Minibinder mutations against a cyanobacterial transposase helix-turn-helix protein

A binder at this site had to cover nonpolar side chains on helices while also accommodating the polar backbone of an adjoining loop. The target was a transposase helix-turn-helix domain-containing protein from Cyanophyceae, and the binder was a 94-residue miniprotein that faced it with two helices. All binding effects described here came from structure prediction, with neither structures nor outcomes measured in a laboratory.

Target sequence: MVFDYIQKYPLRTKQILGISYEQLQSLLNCASKSHQEIKIRQESRKIRINAAGGGRKEVLSIQEQVCLCLFYLRQMPTFQVLGMLFGVSKTEANDTFHYWIPHFLHLEI

Starting binder sequence: MEEFKILKKAPEFLEDIRNNLKWVKSALKYFEKAKNPEAYASFLFRFLNRMEERLDELAEQKDISKEDKKTIKEIKKIIKEGRKVIKEKLKASQ

Predicted complex (target, then binder):
């Protein structure tokens, strides 16, 4: 996977993802905190509303999802090719990108 | 070689770009909620500029159809208008 590759070859991060490895680590830390806060808020709403559990099963780790978004912004393949690279469908790649892009805007990246 | 050419389908790419621009239009509606308007604008400019770079690369391919070249020109107009709106919203936030 792209994240594992970058951990093995961190000096290649800027070429592949358009940001340095140090910048990626900072972004991943912010993204993990933002994602955790959203999940906690969603769980609180479910308890208050008494909604049944059953959120989406995440195929990719948060790190891989962020890498998917950065790869798209840098390389801009079709979403079908992006899905092939990350081992997900075209629809999953599209949904992953559009889930994270607003979070990047609110994280002021 | 033929598989590589088949995988480079301009209509699919152009459809993806149209969907990206719909998202940008939606993001501009929420510009006033941005904690950092300069970073918000910078991200949107970079996204629009990157899409235009890819469109220019596609337009230079030898086997690009006349219809796809026309679609590229239409999409580039939308990108140009998008940059104008970002500048207006950034100026208004200052």
């Amino acid at each position: 996977m792209v994240f594992d590759y970058i951990q093995k070859y961190p000096l290649r991060t800027k070429q592949i993802l358009g940001i340095s490895y140090e910048q990626l680590q900072s972004l991943l830390n912010c993204a993990s905190k933002s994602h955790q806060e959203i999940k906690i808020r969603q769980e609180s709403r479910k308890i208050r509303i008494n909604a049944a559990g059953g959120g989406r099963k995440e195929v990719l780790s948060i790190q891989e999802q962020v890498c998917l978004c950065l790869f798209y912004l840098r390389q801009m393949p079709t979403f079908q090719v992006l899905g092939m690279l990350f081992g997900v469908s075209k629809t999953e790649a599209n949904d992953t990108f559009h889930y994270w892009i607003p979070h990047f805007l609110h994280l002021e990246i | 070689m033929e598989e590589f050419k088949i995988l480079k389908k301009a209509p699919e790419f152009l459809e993806d770009i149209r969907n990206n621009l719909k998202w940008v239009k939606s993001a501009l509606k929420y510009f006033e909620k941005a904690k950092n308007p300069e970073a918000y604008a910078s991200f949107l400019f970079r996204f629009l500029n990157r899409m235009e770079e890819r469109l220019d690369e596609l337009a230079e391919q030898k086997d690009i159809s006349k219809e796809d070249k026309k679609t590229i020109k239409e999409i580039k107009k939308i990108i140009k208008e998008g940059r104008k709106v970002i500048k207006e919203k950034l100026k208004a936030s200052q």

In each round, a script mutated the incumbent, meaning the best design up to that point. All mutations were in the binder.

Round 1 combined Asp16His and Arg50Ala. Asp16, on the first helix, lay against target Phe79 and hydrogen-bonded to its backbone. Arg50, on the second, bonded to the backbone of target Arg74 and rested on Met76. Predicted binding was greatly reduced, and the variant could not be placed reliably. A carboxylate can accept a hydrogen bond from a backbone NH, and arginine can donate one to a carbonyl, so two anchors may have been lost together.

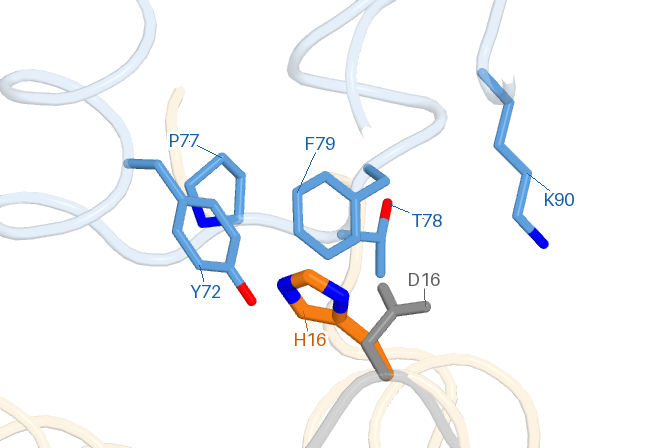
Asp16His near target Thr78 and Phe79, with the old side chain gray, the new one orange and target residues blue. In every panel, a dashed line is a polar contact in that particular model; the discussion ignores those that don't recur across predictions.

Round 2 tried Trp23Ile with Asn36His. Trp23, on the first helix, covered target His98, Ile101, Pro102 and Leu105, while the loop residue Asn36 met target Glu108 through packing and a backbone hydrogen bond. By the score, the pair was far inferior to the starting design. No dependable complex emerged. Isoleucine probably could not span the surface covered by the broad indole ring, although His36 may have contributed.

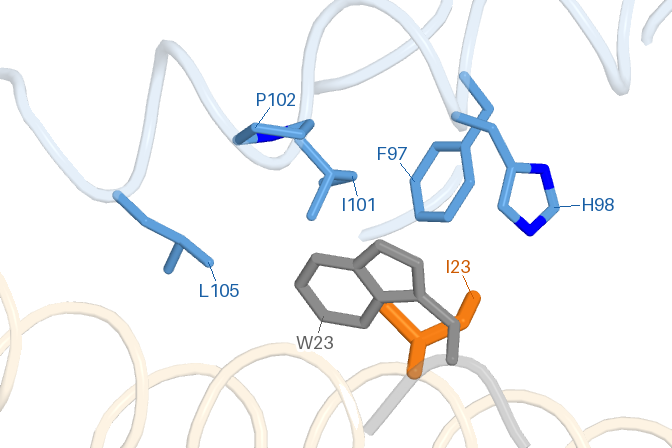
Trp23Ile beside target His98, Ile101, Pro102 and Leu105.

Round 3 introduced Leu7Pro and Arg50Lys. Leu7 sat in a loop without lasting target contact, and Arg50 engaged the target's Arg74 backbone and Met76. Predicted binding improved, and this variant became the incumbent. Lys50 kept both interactions and added packing against target Gln75, while binder Phe47 gained contact with target Ile101. Pro7 stayed off the interface. The slimmer lysine may have fitted the target loop better, or proline may have restrained the binder's own loop, but the two effects were not separated.

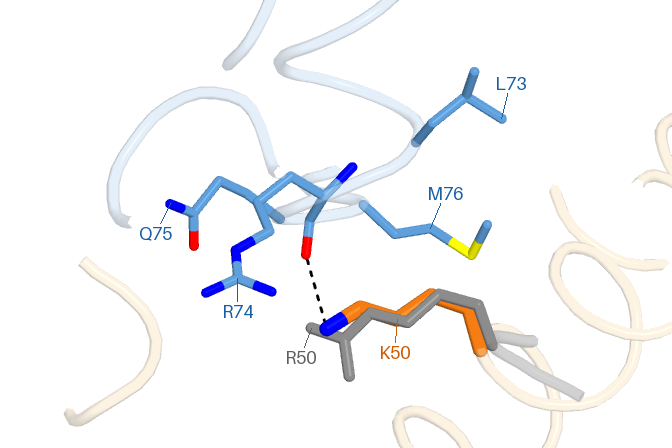
Arg50Lys beside target Arg74, Gln75 and Met76.

Round 4 made the single mutation Phe13Ala, at a first-helix position that leaned on target Thr78. The result was far inferior by the score, with no trustworthy binding geometry. Although its contact looked modest, the ring may have sheltered the target loop from water or supported the binder's fold in a way that a methyl group could not.

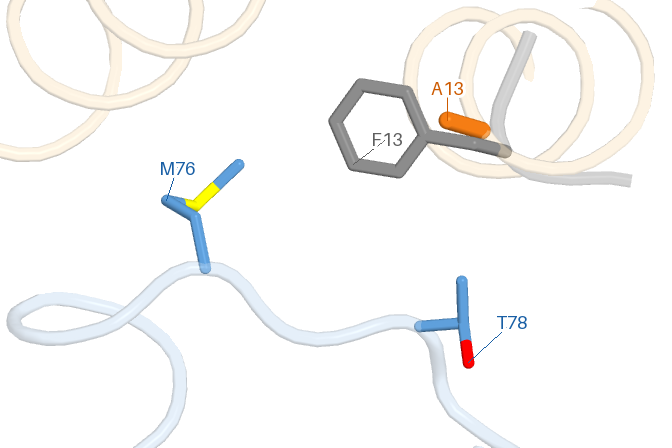
Phe13Ala near target Met76 and Thr78.

In round 5, Arg54Tyr replaced a second-helix residue that hydrogen-bonded to the backbone of target Gln75 and Met76 and lay along Met76. Predicted binding was sharply reduced, leaving the binder's position uncertain. Tyrosine has one hydroxyl on a rigid ring, likely a poor substitute for a flexible side chain offering several donors to backbone carbonyls.

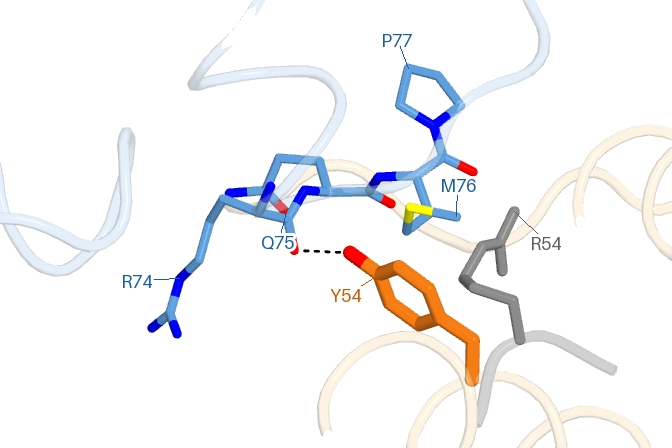
Arg54Tyr beside target Gln75, Met76 and Pro77.

Round 6 paired Phe13Ser with Arg54Phe, changing both the ring on target Thr78 and the arginine bonded to the target's Gln75 and Met76 backbone. The incumbent was far superior by the score, and the variant had no well-defined placement. Serine lacks the bulk of the old ring, and a phenylalanine side chain cannot make arginine's hydrogen bonds, so either change could have been responsible.

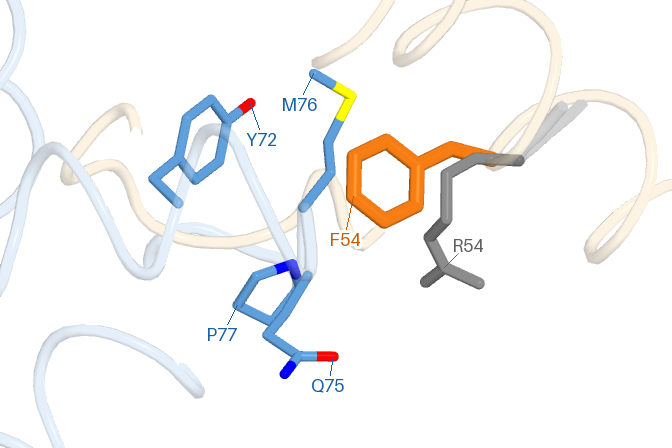
Arg54Phe near target Gln75, Met76 and Pro77.

Round 7 tested Phe13Thr alone, again at the contact with target Thr78. Predicted binding was greatly reduced, and no new contacts could be assigned with confidence. Alanine, serine and threonine are all much smaller than phenylalanine, which suggested a need for nonpolar bulk here. Whether that bulk had to be aromatic was not tested.

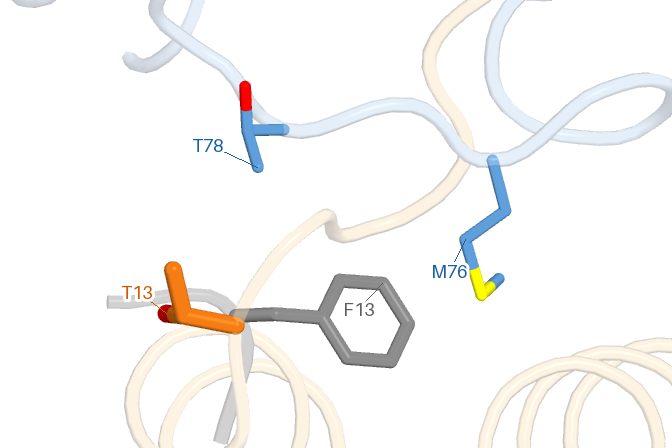
Phe13Thr near target Met76 and Thr78.

Round 8 brought Ala39Asn and Phe47Val to the second helix. Ala39 touched target Glu108, and Phe47 sat among target Leu73, Met76, Phe97 and Ile101. This variant proved far inferior by the score and lacked a reliable docking arrangement. Valine was probably too short to fill that hydrophobic hollow, and it favors helices less, though the effect of Asn39 remained unknown.

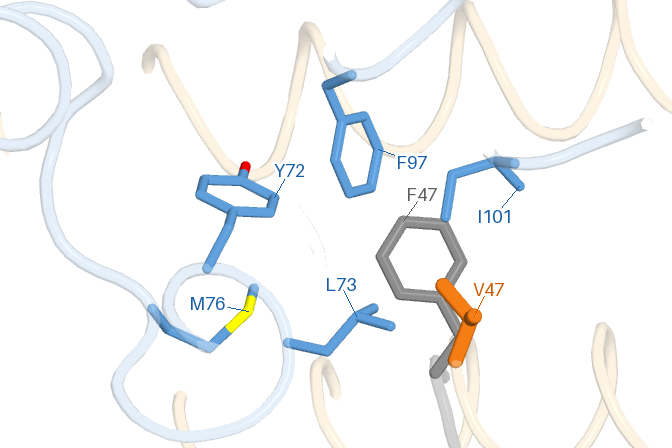
Phe47Val among target Leu73, Met76, Phe97 and Ile101.

Round 9 combined Trp23Ile with Met51Val. In the incumbent, Trp23 lay over target His98, Ile101 and Leu105, and Met51, on the second helix, met target Met76. A large reduction in predicted binding followed, with no clear bound orientation. Both replacements were nonpolar but shorter and branched near the backbone, hinting that reach and shape mattered as well as hydrophobicity.

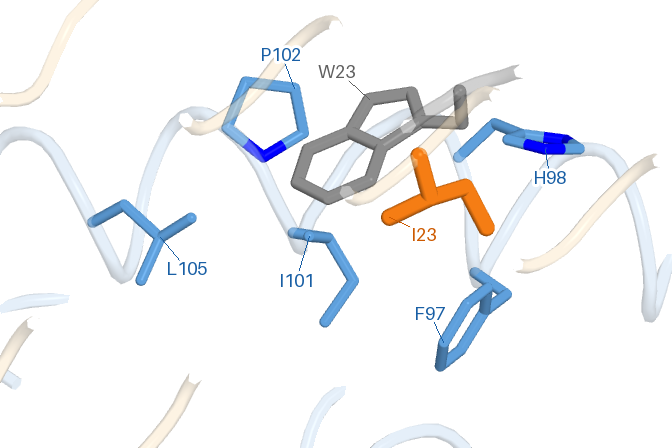
Trp23Ile beside target His98, Ile101 and Leu105.

Round 10 tried Glu12Gln and Phe43Ile. Glu12, on the first helix, formed a salt bridge with target Lys90, while Phe43, on the second, pressed against target Leu73, Ile101 and Leu105. By the score the variant was far inferior, and its interface could not be resolved. Neutralizing the acid and removing the ring were both plausible causes.

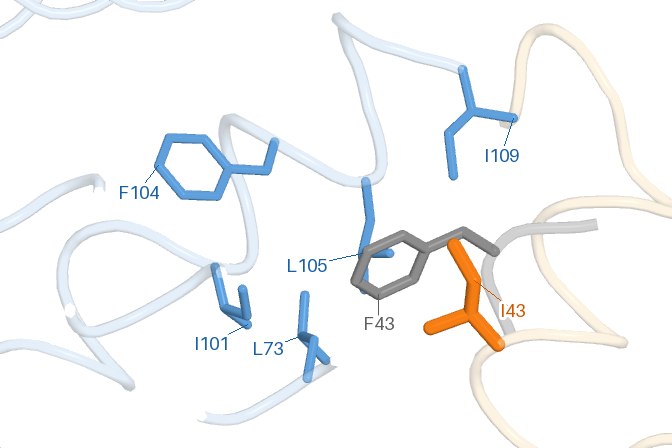
Phe43Ile among target Leu73, Ile101, Phe104 and Leu105.

Round 11 shortened two acidic side chains through Glu2Asp and Glu12Asp. Glu2 lay in a loop with no regular target partner, whereas Glu12 paired with target Lys90. The variant was superior by the score, and both mutations were carried forward. Asp2 still made no lasting contact, Asp12 only grazed Lys90, and binder Arg54 lost its hydrogen bond to the backbone of target Gln75. These contacts did not explain the gain.

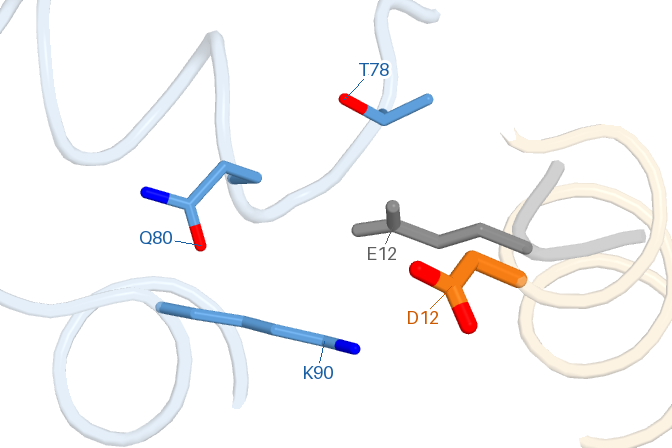
Glu12Asp near target Thr78, Gln80 and Lys90.

Round 12 made Phe4Leu and Lys8Arg, at loop positions that did not consistently touch the target. Predicted binding was essentially unchanged, so the incumbent was kept. Neither new side chain engaged the target, and conservative changes away from the interface presumably had little to disturb.

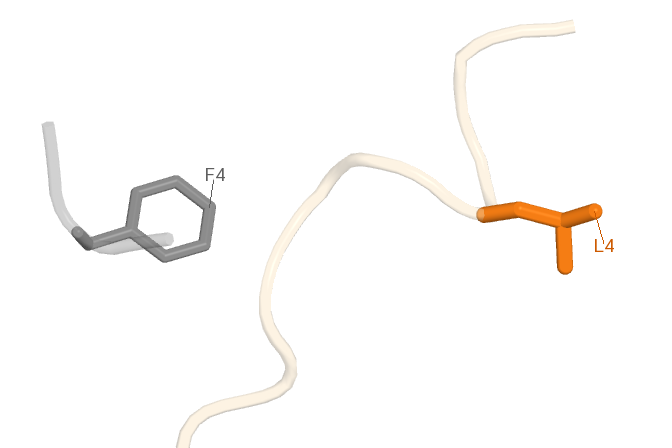
Phe4Leu in the binder, with no target residue close enough to show.

Round 13 applied Trp23Val alone, where the indole then rested on target Ile101 and Leu105. Predicted binding was severely reduced, and the model found no convincing complex. With no accompanying mutation, the loss could be assigned to position 23, most likely because valine left much of that stretch of target helix uncovered.

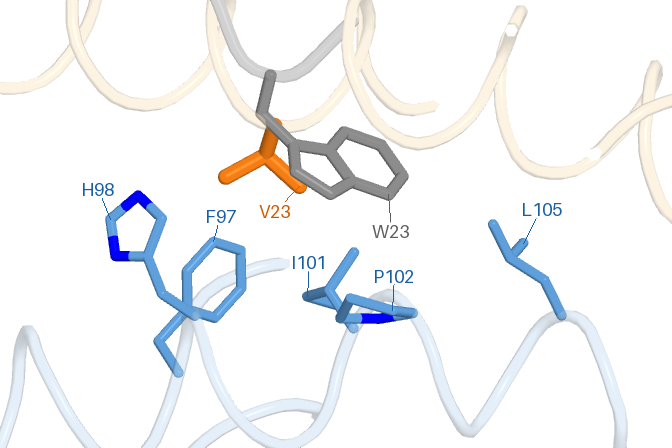
Trp23Val beside target His98, Ile101 and Leu105.

Round 14 joined Phe4Leu, in the loop away from the interface, to Trp23Leu, at the contact with target Ile101 and Leu105. The combination was far inferior by the score and could not be docked with confidence. Phe4Leu had been tolerated in round 12, making Leu23 the likelier cause. Since leucine suits helices well, the weaker helix preference of valine and isoleucine seemed insufficient to explain the earlier losses. All three lacked tryptophan's wide, flat surface.

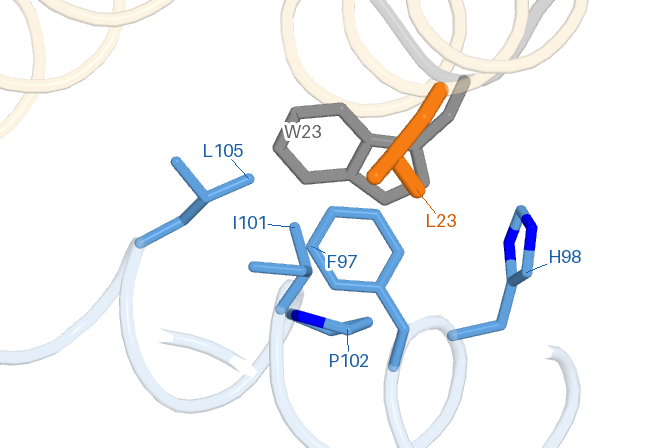
Trp23Leu beside target His98, Ile101 and Leu105.

Round 15 combined Phe43Val and Lys50Tyr. Phe43 contacted target Leu73, Ile101, Phe104 and Leu105, and Lys50 ran past target Gln75 and Met76 to bond with the Arg74 backbone. Predicted binding was reduced by a wide margin, with no settled placement. Valine may have left a cavity, and tyrosine may have been too rigid to follow lysine's path.

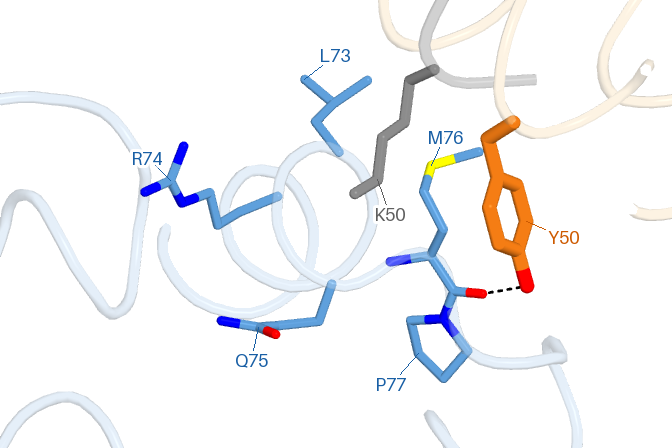
Lys50Tyr beside target Arg74, Gln75 and Met76.

Round 16 tested Asn19Gly, at a first-helix position with no persistent target contact. Predicted binding improved, making this the new incumbent. Gly19 only brushed target His98, too little to account for the result. Glycine usually destabilizes a helix, but removing the side chain may have given the neighboring binder residues room to settle against the target.

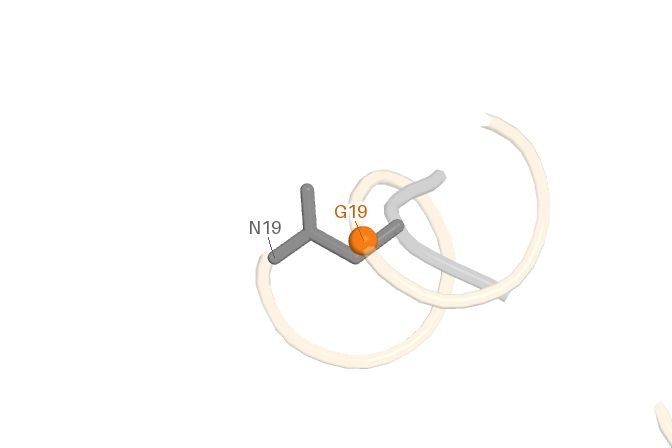
Asn19Gly in the binder, with no target residue close enough to show.

Round 17 introduced Phe43Asp and Lys50Asp. Phe43 was surrounded by target Leu73, Ile101, Phe104, Leu105 and Ile109, while Lys50 retained its bond to the target's Arg74 backbone and its contacts with Gln75 and Met76. The variant was far inferior by the score and yielded no credible bound structure. Burying a charge among nonpolar residues is costly, and a carboxylate cannot donate a hydrogen bond to a carbonyl, so both mutations probably contributed.

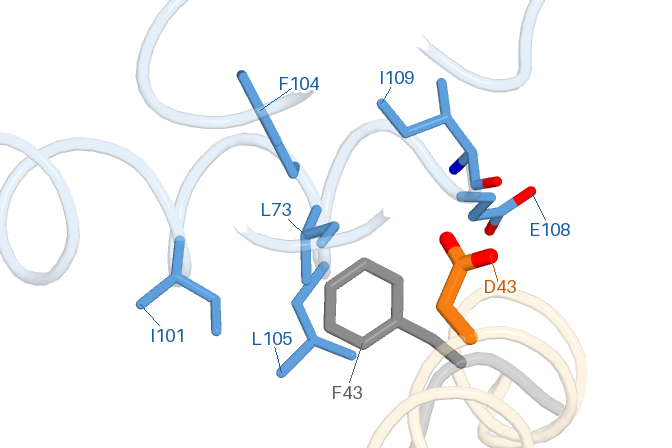
Phe43Asp among target Leu73, Ile101, Phe104, Leu105 and Ile109.

The best design overall came from round 16 and carried Glu2Asp, Leu7Pro, Glu12Asp, Asn19Gly and Arg50Lys. It was far superior to the start by the score, and its interface was predicted with confidence. In that model, binder Asp12 did form a salt bridge with target Lys90, binder Arg46 bonded to the backbone of target Ile109, and binder Tyr40 and Leu44 lay against target Leu105.

Final binder sequence: MDEFKIPKKAPDFLEDIRGNLKWVKSALKYFEKAKNPEAYASFLFRFLNKMEERLDELAEQKDISKEDKKTIKEIKKIIKEGRKVIKEKLKASQ

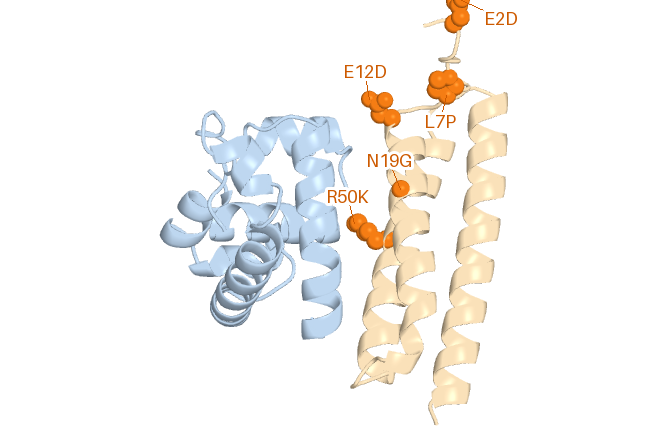
The final complex, with the target pale blue, the binder pale orange and side chains that differ from the start as orange spheres.

Taken together, the predictions favored large aromatic side chains at the center of the interface: binder Trp23 over target Ile101 and Leu105, binder Phe43 and Phe47 in the hydrophobic patch around target Leu73, and binder Phe13 against target Thr78. Single mutations supported this at positions 13 and 23, whereas the evidence at 43 and 47 came only from pairs.

Along the target's backbone from Arg74 to Met76, the predictions favored long, flexible hydrogen-bond donors, namely binder Lys50 and Arg54, with Met51 beside them covering target Met76. The best design also kept Asp16 at the backbone of target Phe79, Asn20 at target Tyr72 and an acid at position 12 near target Lys90, though none of these was tested alone. The changes to avoid were shrinking the interface aromatics, putting charge into the hydrophobic patch, and replacing the long donors with rings or short side chains. Predicted gains came from variants that preserved interface chemistry, with conservative swaps at contacts and changes at positions that had little contact with the target.